Variants of a minibinder designed against Terriglobus CcmA

The target was CcmA from Terriglobus, annotated as an integral membrane protein involved in cell shape determination. The site lay toward the C-terminal end of the sequence used, on strands and loops that mixed hydrophobic and charged side chains.

Target sequence: MAGEVTTMLGRSITVRGEIIGSEDLTIDGTVEGTIKLTESRLTVGPNAQMKADLQVHDAIVLGNAQGNIIATGRVEVRKGGSLIGNITAARLSVEDTAYLKGKVELTGTKEA

Starting binder, 86 residues: SERLRVRLRASREARRDWRRLISEIFRVLEENPGKAKLLLELGFGEEDGEVVVVEVEVAPGASRRMRRRFRRLMRRLRRLSIGAEQ

All structures and outcomes described here were predicted computationally, and none was checked by experiment.

The binder's second strand initially paired with the target through backbone hydrogen bonds from Leu38, Leu40 and Leu42 to target Val104, Gly102 and Leu100, respectively. On its first helix, Phe26 rested against target Leu92, Val94 and Leu106, while Arg15 and Arg19 formed salt bridges with target Asp96. Each mutant was made from, and compared with, the best binder so far, called the working design. Residues belong to the binder unless marked as the target's.

Tryptophan in place of Glu41, with arginine in place of Leu42, was expected to lower affinity for the target. Glu41 had hydrogen-bonded to target Tyr99 and lain against target Lys101, while Leu42 had contacted target Val94. The mutant could not be placed reliably. A lost hydrogen bond or a charge beside a hydrophobic surface could have been responsible.

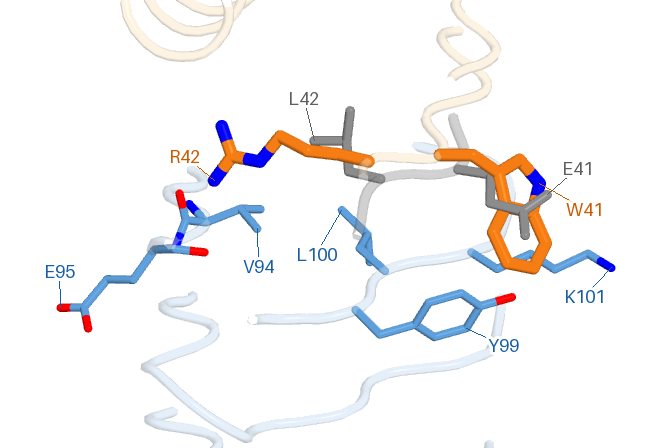
Trp41 and Arg42 are overlaid on the earlier pose near target Val94, Tyr99 and Lys101, with old side chains gray, new ones orange and target residues blue. Dashes in these pictures mark polar contacts in a single prediction; the discussion ignores those that don't recur across predictions.

With aspartate in place of Leu40, engagement with the target was predicted to be impaired. The leucine had sat against target Leu100 in the middle of the paired strand, and no dependable binding arrangement emerged without it. Burying a carboxylate there was probably costly.

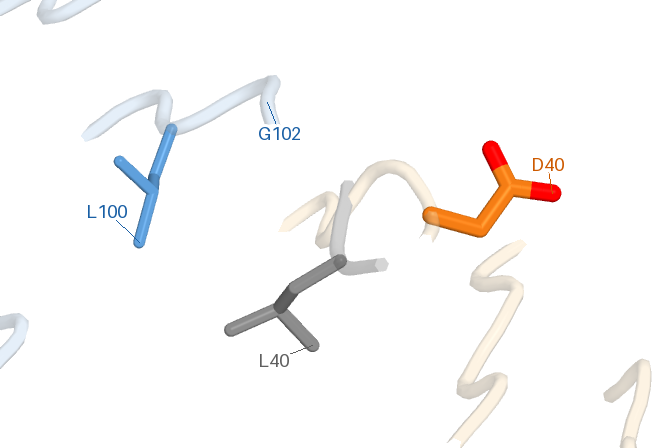
Aspartate in place of Leu40 is overlaid on the earlier pose beside target Leu100 and Gly102.

For modelled binding, arginine in place of Leu80 together with glutamate in place of Gly83 was essentially inconsequential. These positions, in the second helix and the following loop, made no consistent target contact before or after. Neither change was kept.

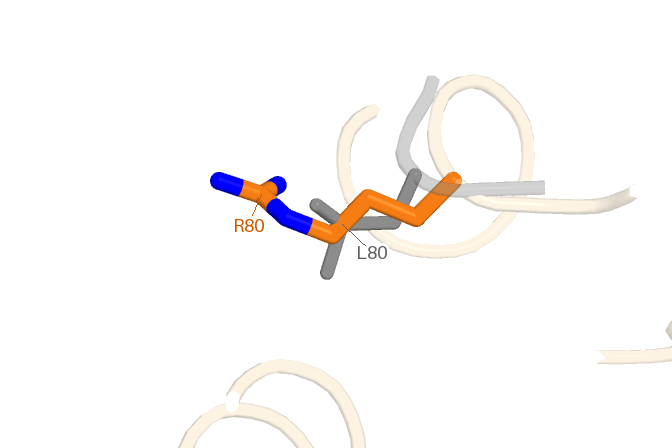
Arginine in place of Leu80 is shown with no target residue close enough to draw.

Relative to the working design, methionine in place of Glu30 and histidine in place of Glu41 weakened the predicted association. Glu30, on the first helix, had touched target Arg91 and Leu106, and Glu41 had bonded to target Tyr99. The mutant's placement was uncertain, and neither change could be singled out.

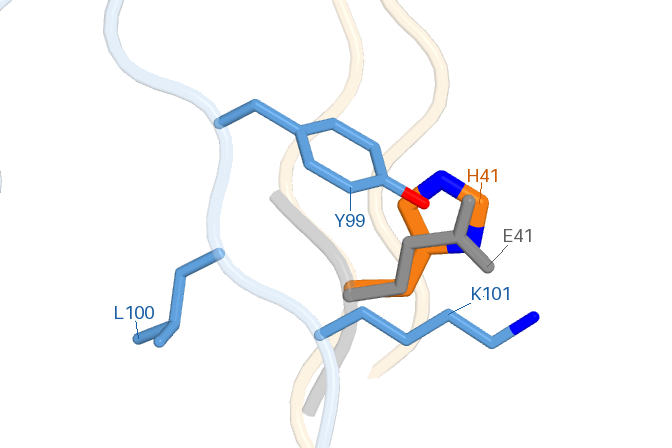
Histidine in place of Glu41 is overlaid on the earlier pose near target Tyr99, Leu100 and Lys101.

The next mutant carried glutamate in place of Arg19, which worsened computed binding. Arg19 had formed a salt bridge with target Asp96. No reliable complex was obtained, but reversing the charge presumably turned attraction into repulsion.

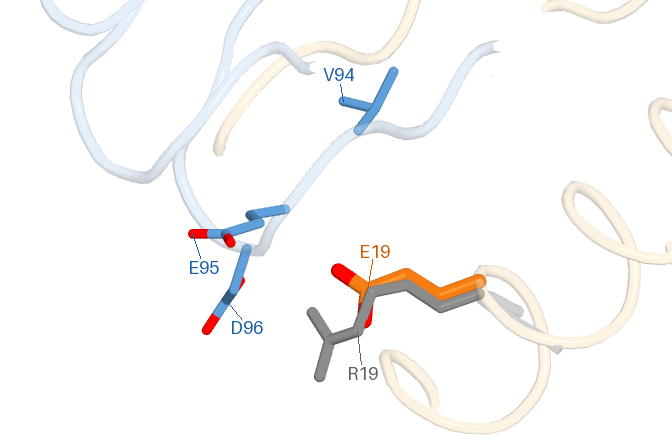
Glutamate in place of Arg19 is overlaid on the earlier pose near target Val94, Glu95 and Asp96.

Given valine in place of Glu30 and arginine in place of Phe44, the mutant was expected to far surpass the working design in binding. Val30 offered target Leu106 a nonpolar neighbor, and the contact from loop position 44 moved from target Thr97 to Tyr99, whose ring could suit an arginine. Arg19 also gained hydrogen bonds to the backbone of target Glu95 and Ala98. Both changes were carried forward, their separate contributions unresolved.

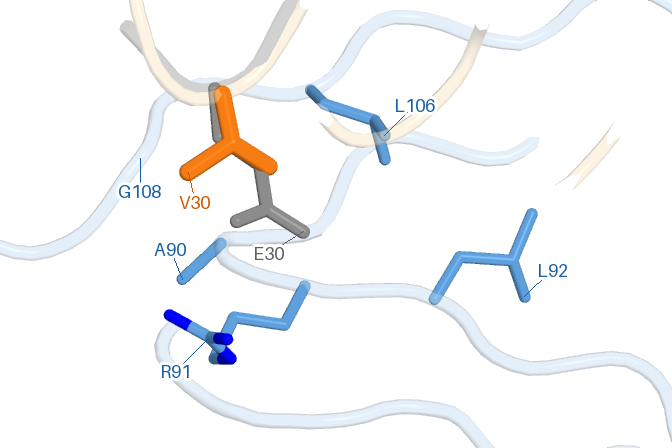
Valine in place of Glu30 is shown near target Arg91, Leu92 and Leu106.

Isoleucine in place of Leu29, with tryptophan in place of Leu40, was expected to lower affinity sharply. Leu29, on the first helix, had contacted target Leu106, and Leu40 by now rested on target Val104. The mutant found no convincing position, possibly because the large indole crowded the paired strands.

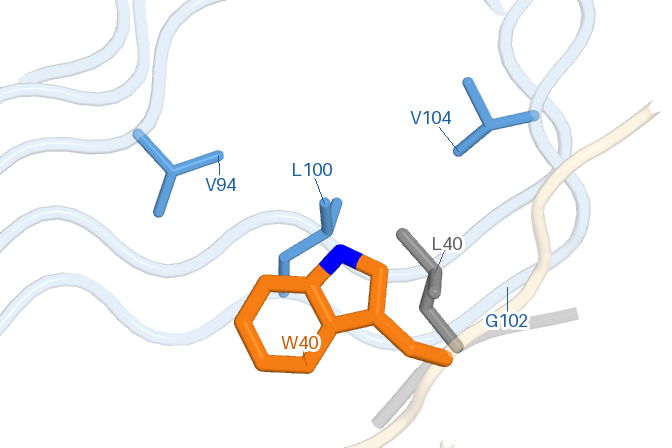
Tryptophan in place of Leu40 is overlaid on the earlier pose near target Val94, Leu100, Gly102 and Val104.

When the binder took on phenylalanine in place of Leu38, its predicted engagement was severely impaired. Leu38 had both nestled against target Val104 and bonded to its backbone. The new contacts were uncertain, but a rigid ring may have been too bulky to allow that pairing.

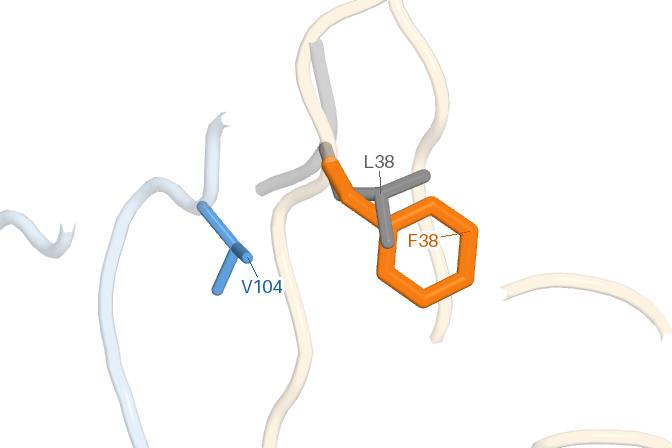
Phenylalanine in place of Leu38 is shown beside target Val104.

For computed binding, phenylalanine in place of Leu40 was very harmful. The leucine's backbone bond to target Gly102 and contact with target Val104 gave way to a poorly defined complex. Hydrophobicity alone apparently did not suffice here.

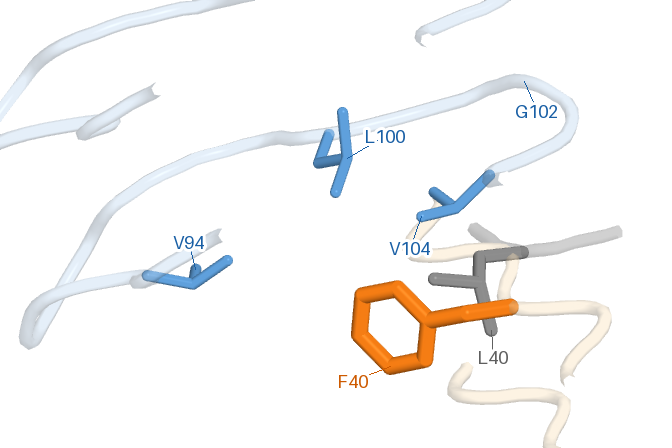
Phenylalanine in place of Leu40 is shown near target Val94, Leu100, Gly102 and Val104.

Compared with the working design, tryptophan in place of Leu40, this time alone, greatly weakened the modelled association. Again no trustworthy arrangement formed against target Gly102 and Val104, consistent with limited room. This change could therefore account for the earlier loss without any contribution from Ile29.

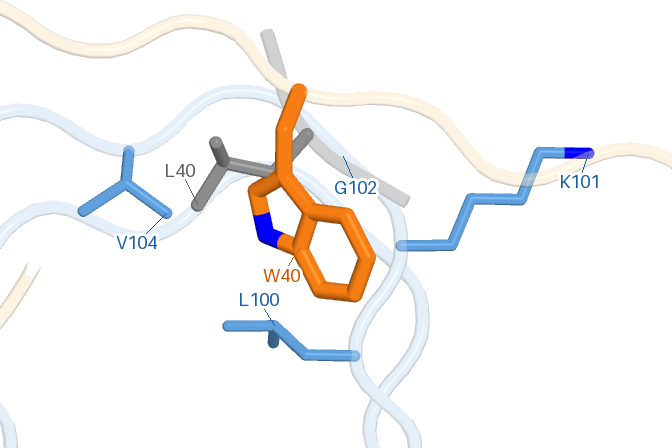
Tryptophan in place of Leu40 is shown near target Leu100, Lys101, Gly102 and Val104.

Another mutant carried alanine in place of Leu29, which greatly improved predicted binding and was retained. Alanine still touched target Leu106, while Leu39 lost its contact with target Gly102. The contacts did not explain the gain, although a smaller side chain might have let the helix settle more easily.

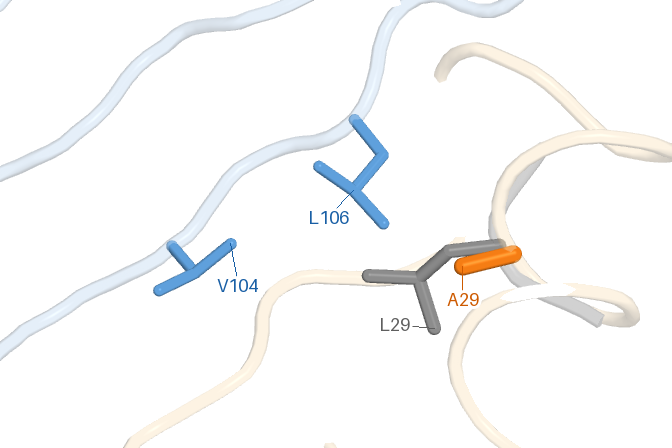
Alanine in place of Leu29 is shown near target Val104 and Leu106.

Given methionine in place of Leu40 and phenylalanine in place of Arg44, the mutant was expected to fall far short of the working design in binding. Met40 preserved the contacts with target Gly102 and Val104, and Arg19 gained a bond to the backbone of target Val94. However, Phe44 only grazed target Tyr99, where arginine had packed. This suggested that Arg44 mattered, without excluding a cost from methionine.

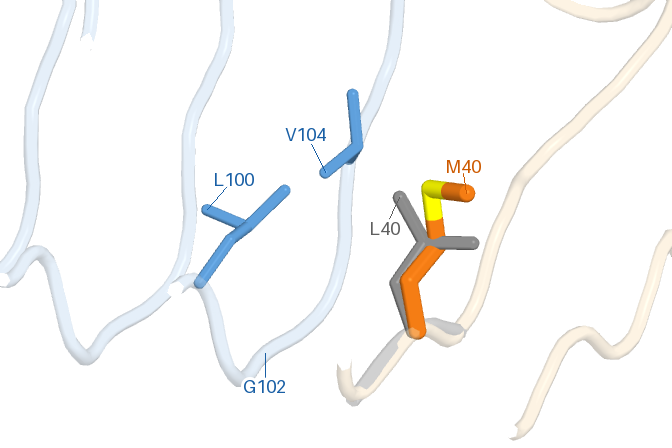
Methionine in place of Leu40 is shown near target Leu100, Gly102 and Val104.

Aspartate in place of Leu39, with proline in place of Gly43, was expected to raise affinity. Leu39 had simply lain against target Lys103, whereas aspartate added a salt bridge. Proline, like glycine, scarcely reached target Ala98 and Tyr99, but may have stiffened the loop. Nearby, Arg44 gained hydrogen bonds to the backbone of target Gly80 and Gly81, and Leu42 regained contact with target Val94. Both changes entered the working design.

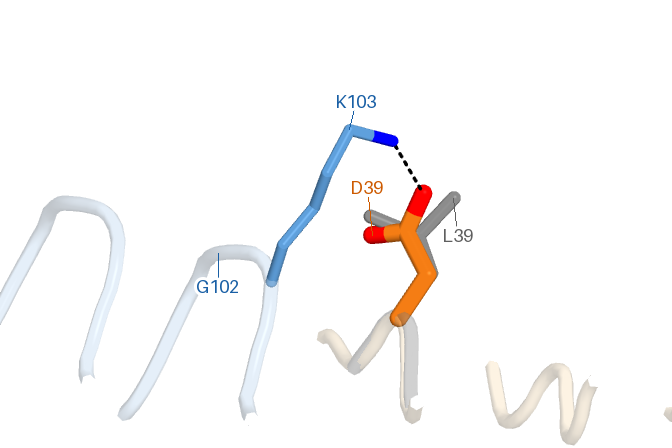
Aspartate in place of Leu39 is shown beside target Gly102 and Lys103.

With asparagine in place of Glu41 and tryptophan in place of Pro43, engagement was predicted to be badly impaired. The mutant could not be positioned with confidence. Losing the glutamate's contacts with target Tyr99 and Lys101, or adding bulk where proline had only brushed the target, might have contributed.

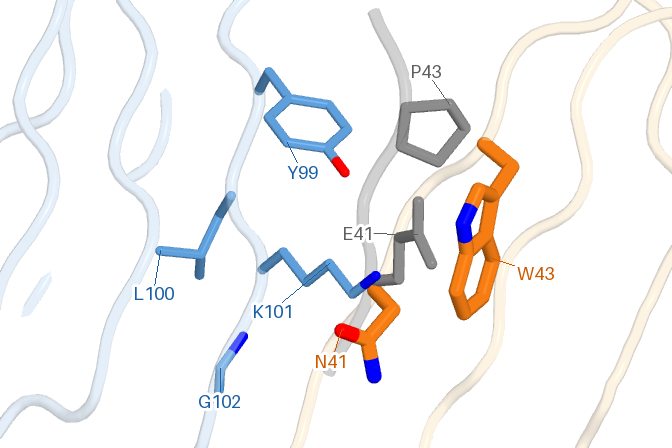
Asn41 and Trp43 are overlaid on the earlier pose near target Tyr99, Leu100, Lys101 and Gly102.

For predicted binding, asparagine in place of Asp39 with isoleucine in place of Glu41 made little difference, and neither was kept. The salt bridge to target Lys103 and hydrogen bond to target Tyr99 disappeared, while Ile41 still contacted target Lys101. Those polar bonds seemed dispensable, perhaps because isoleucine's preference for strands compensated.

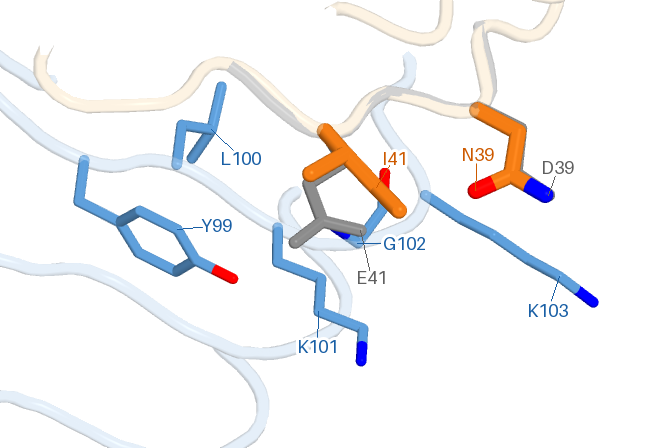
Asn39 and Ile41 are shown near target Tyr99, Lys101 and Lys103.

Relative to the working design, glutamate in place of both Val30 and Asp39 left the computed association about the same, and the pair was not adopted. Glu30 kept the contacts with target Arg91 and Leu106 and added a hydrogen bond to the backbone of target Leu92. Glu39 touched target Lys103 without a salt bridge. The effects may have been small or may have cancelled.

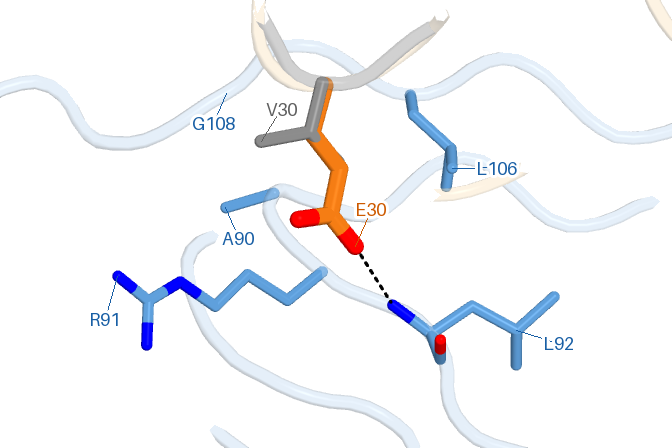
Glutamate in place of Val30 is shown near target Arg91, Leu92 and Leu106.

The best design overall combined Ala29, Val30, Asp39, Pro43 and Arg44. It was predicted to bind far better than the starting binder, with a confidently modelled interface.

Final binder: SERLRVRLRASREARRDWRRLISEIFRVAVENPGKAKLDLELPRGEEDGEVVVVEVEVAPGASRRMRRRFRRLMRRLRRLSIGAEQ

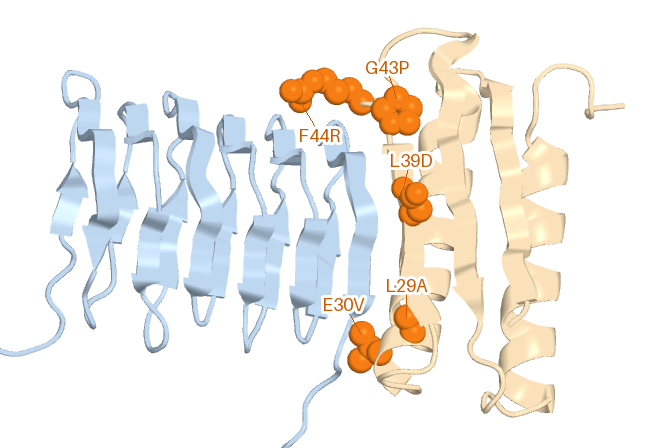
The final complex is shown with the target pale blue, the binder pale orange and side chains that differ from the start as orange spheres.

The predictions favored a binder strand paired with target Leu100 to Val104, carrying leucines at positions 38, 40 and 42. Beside it, they favored a helix presenting Arg15 and Arg19 to target Asp96, and Phe26 and a small residue at 29 to the hydrophobic surface around target Leu106, although positions 15 and 26 were never varied. Arginine at 44 against target Tyr99, preceded by proline, was supported only by paired changes. Positions 30, 39 and 41 accepted alternatives in some combinations. The clearest features to avoid were aromatic bulk at 38 or 40 and negative charge at 19 or 40.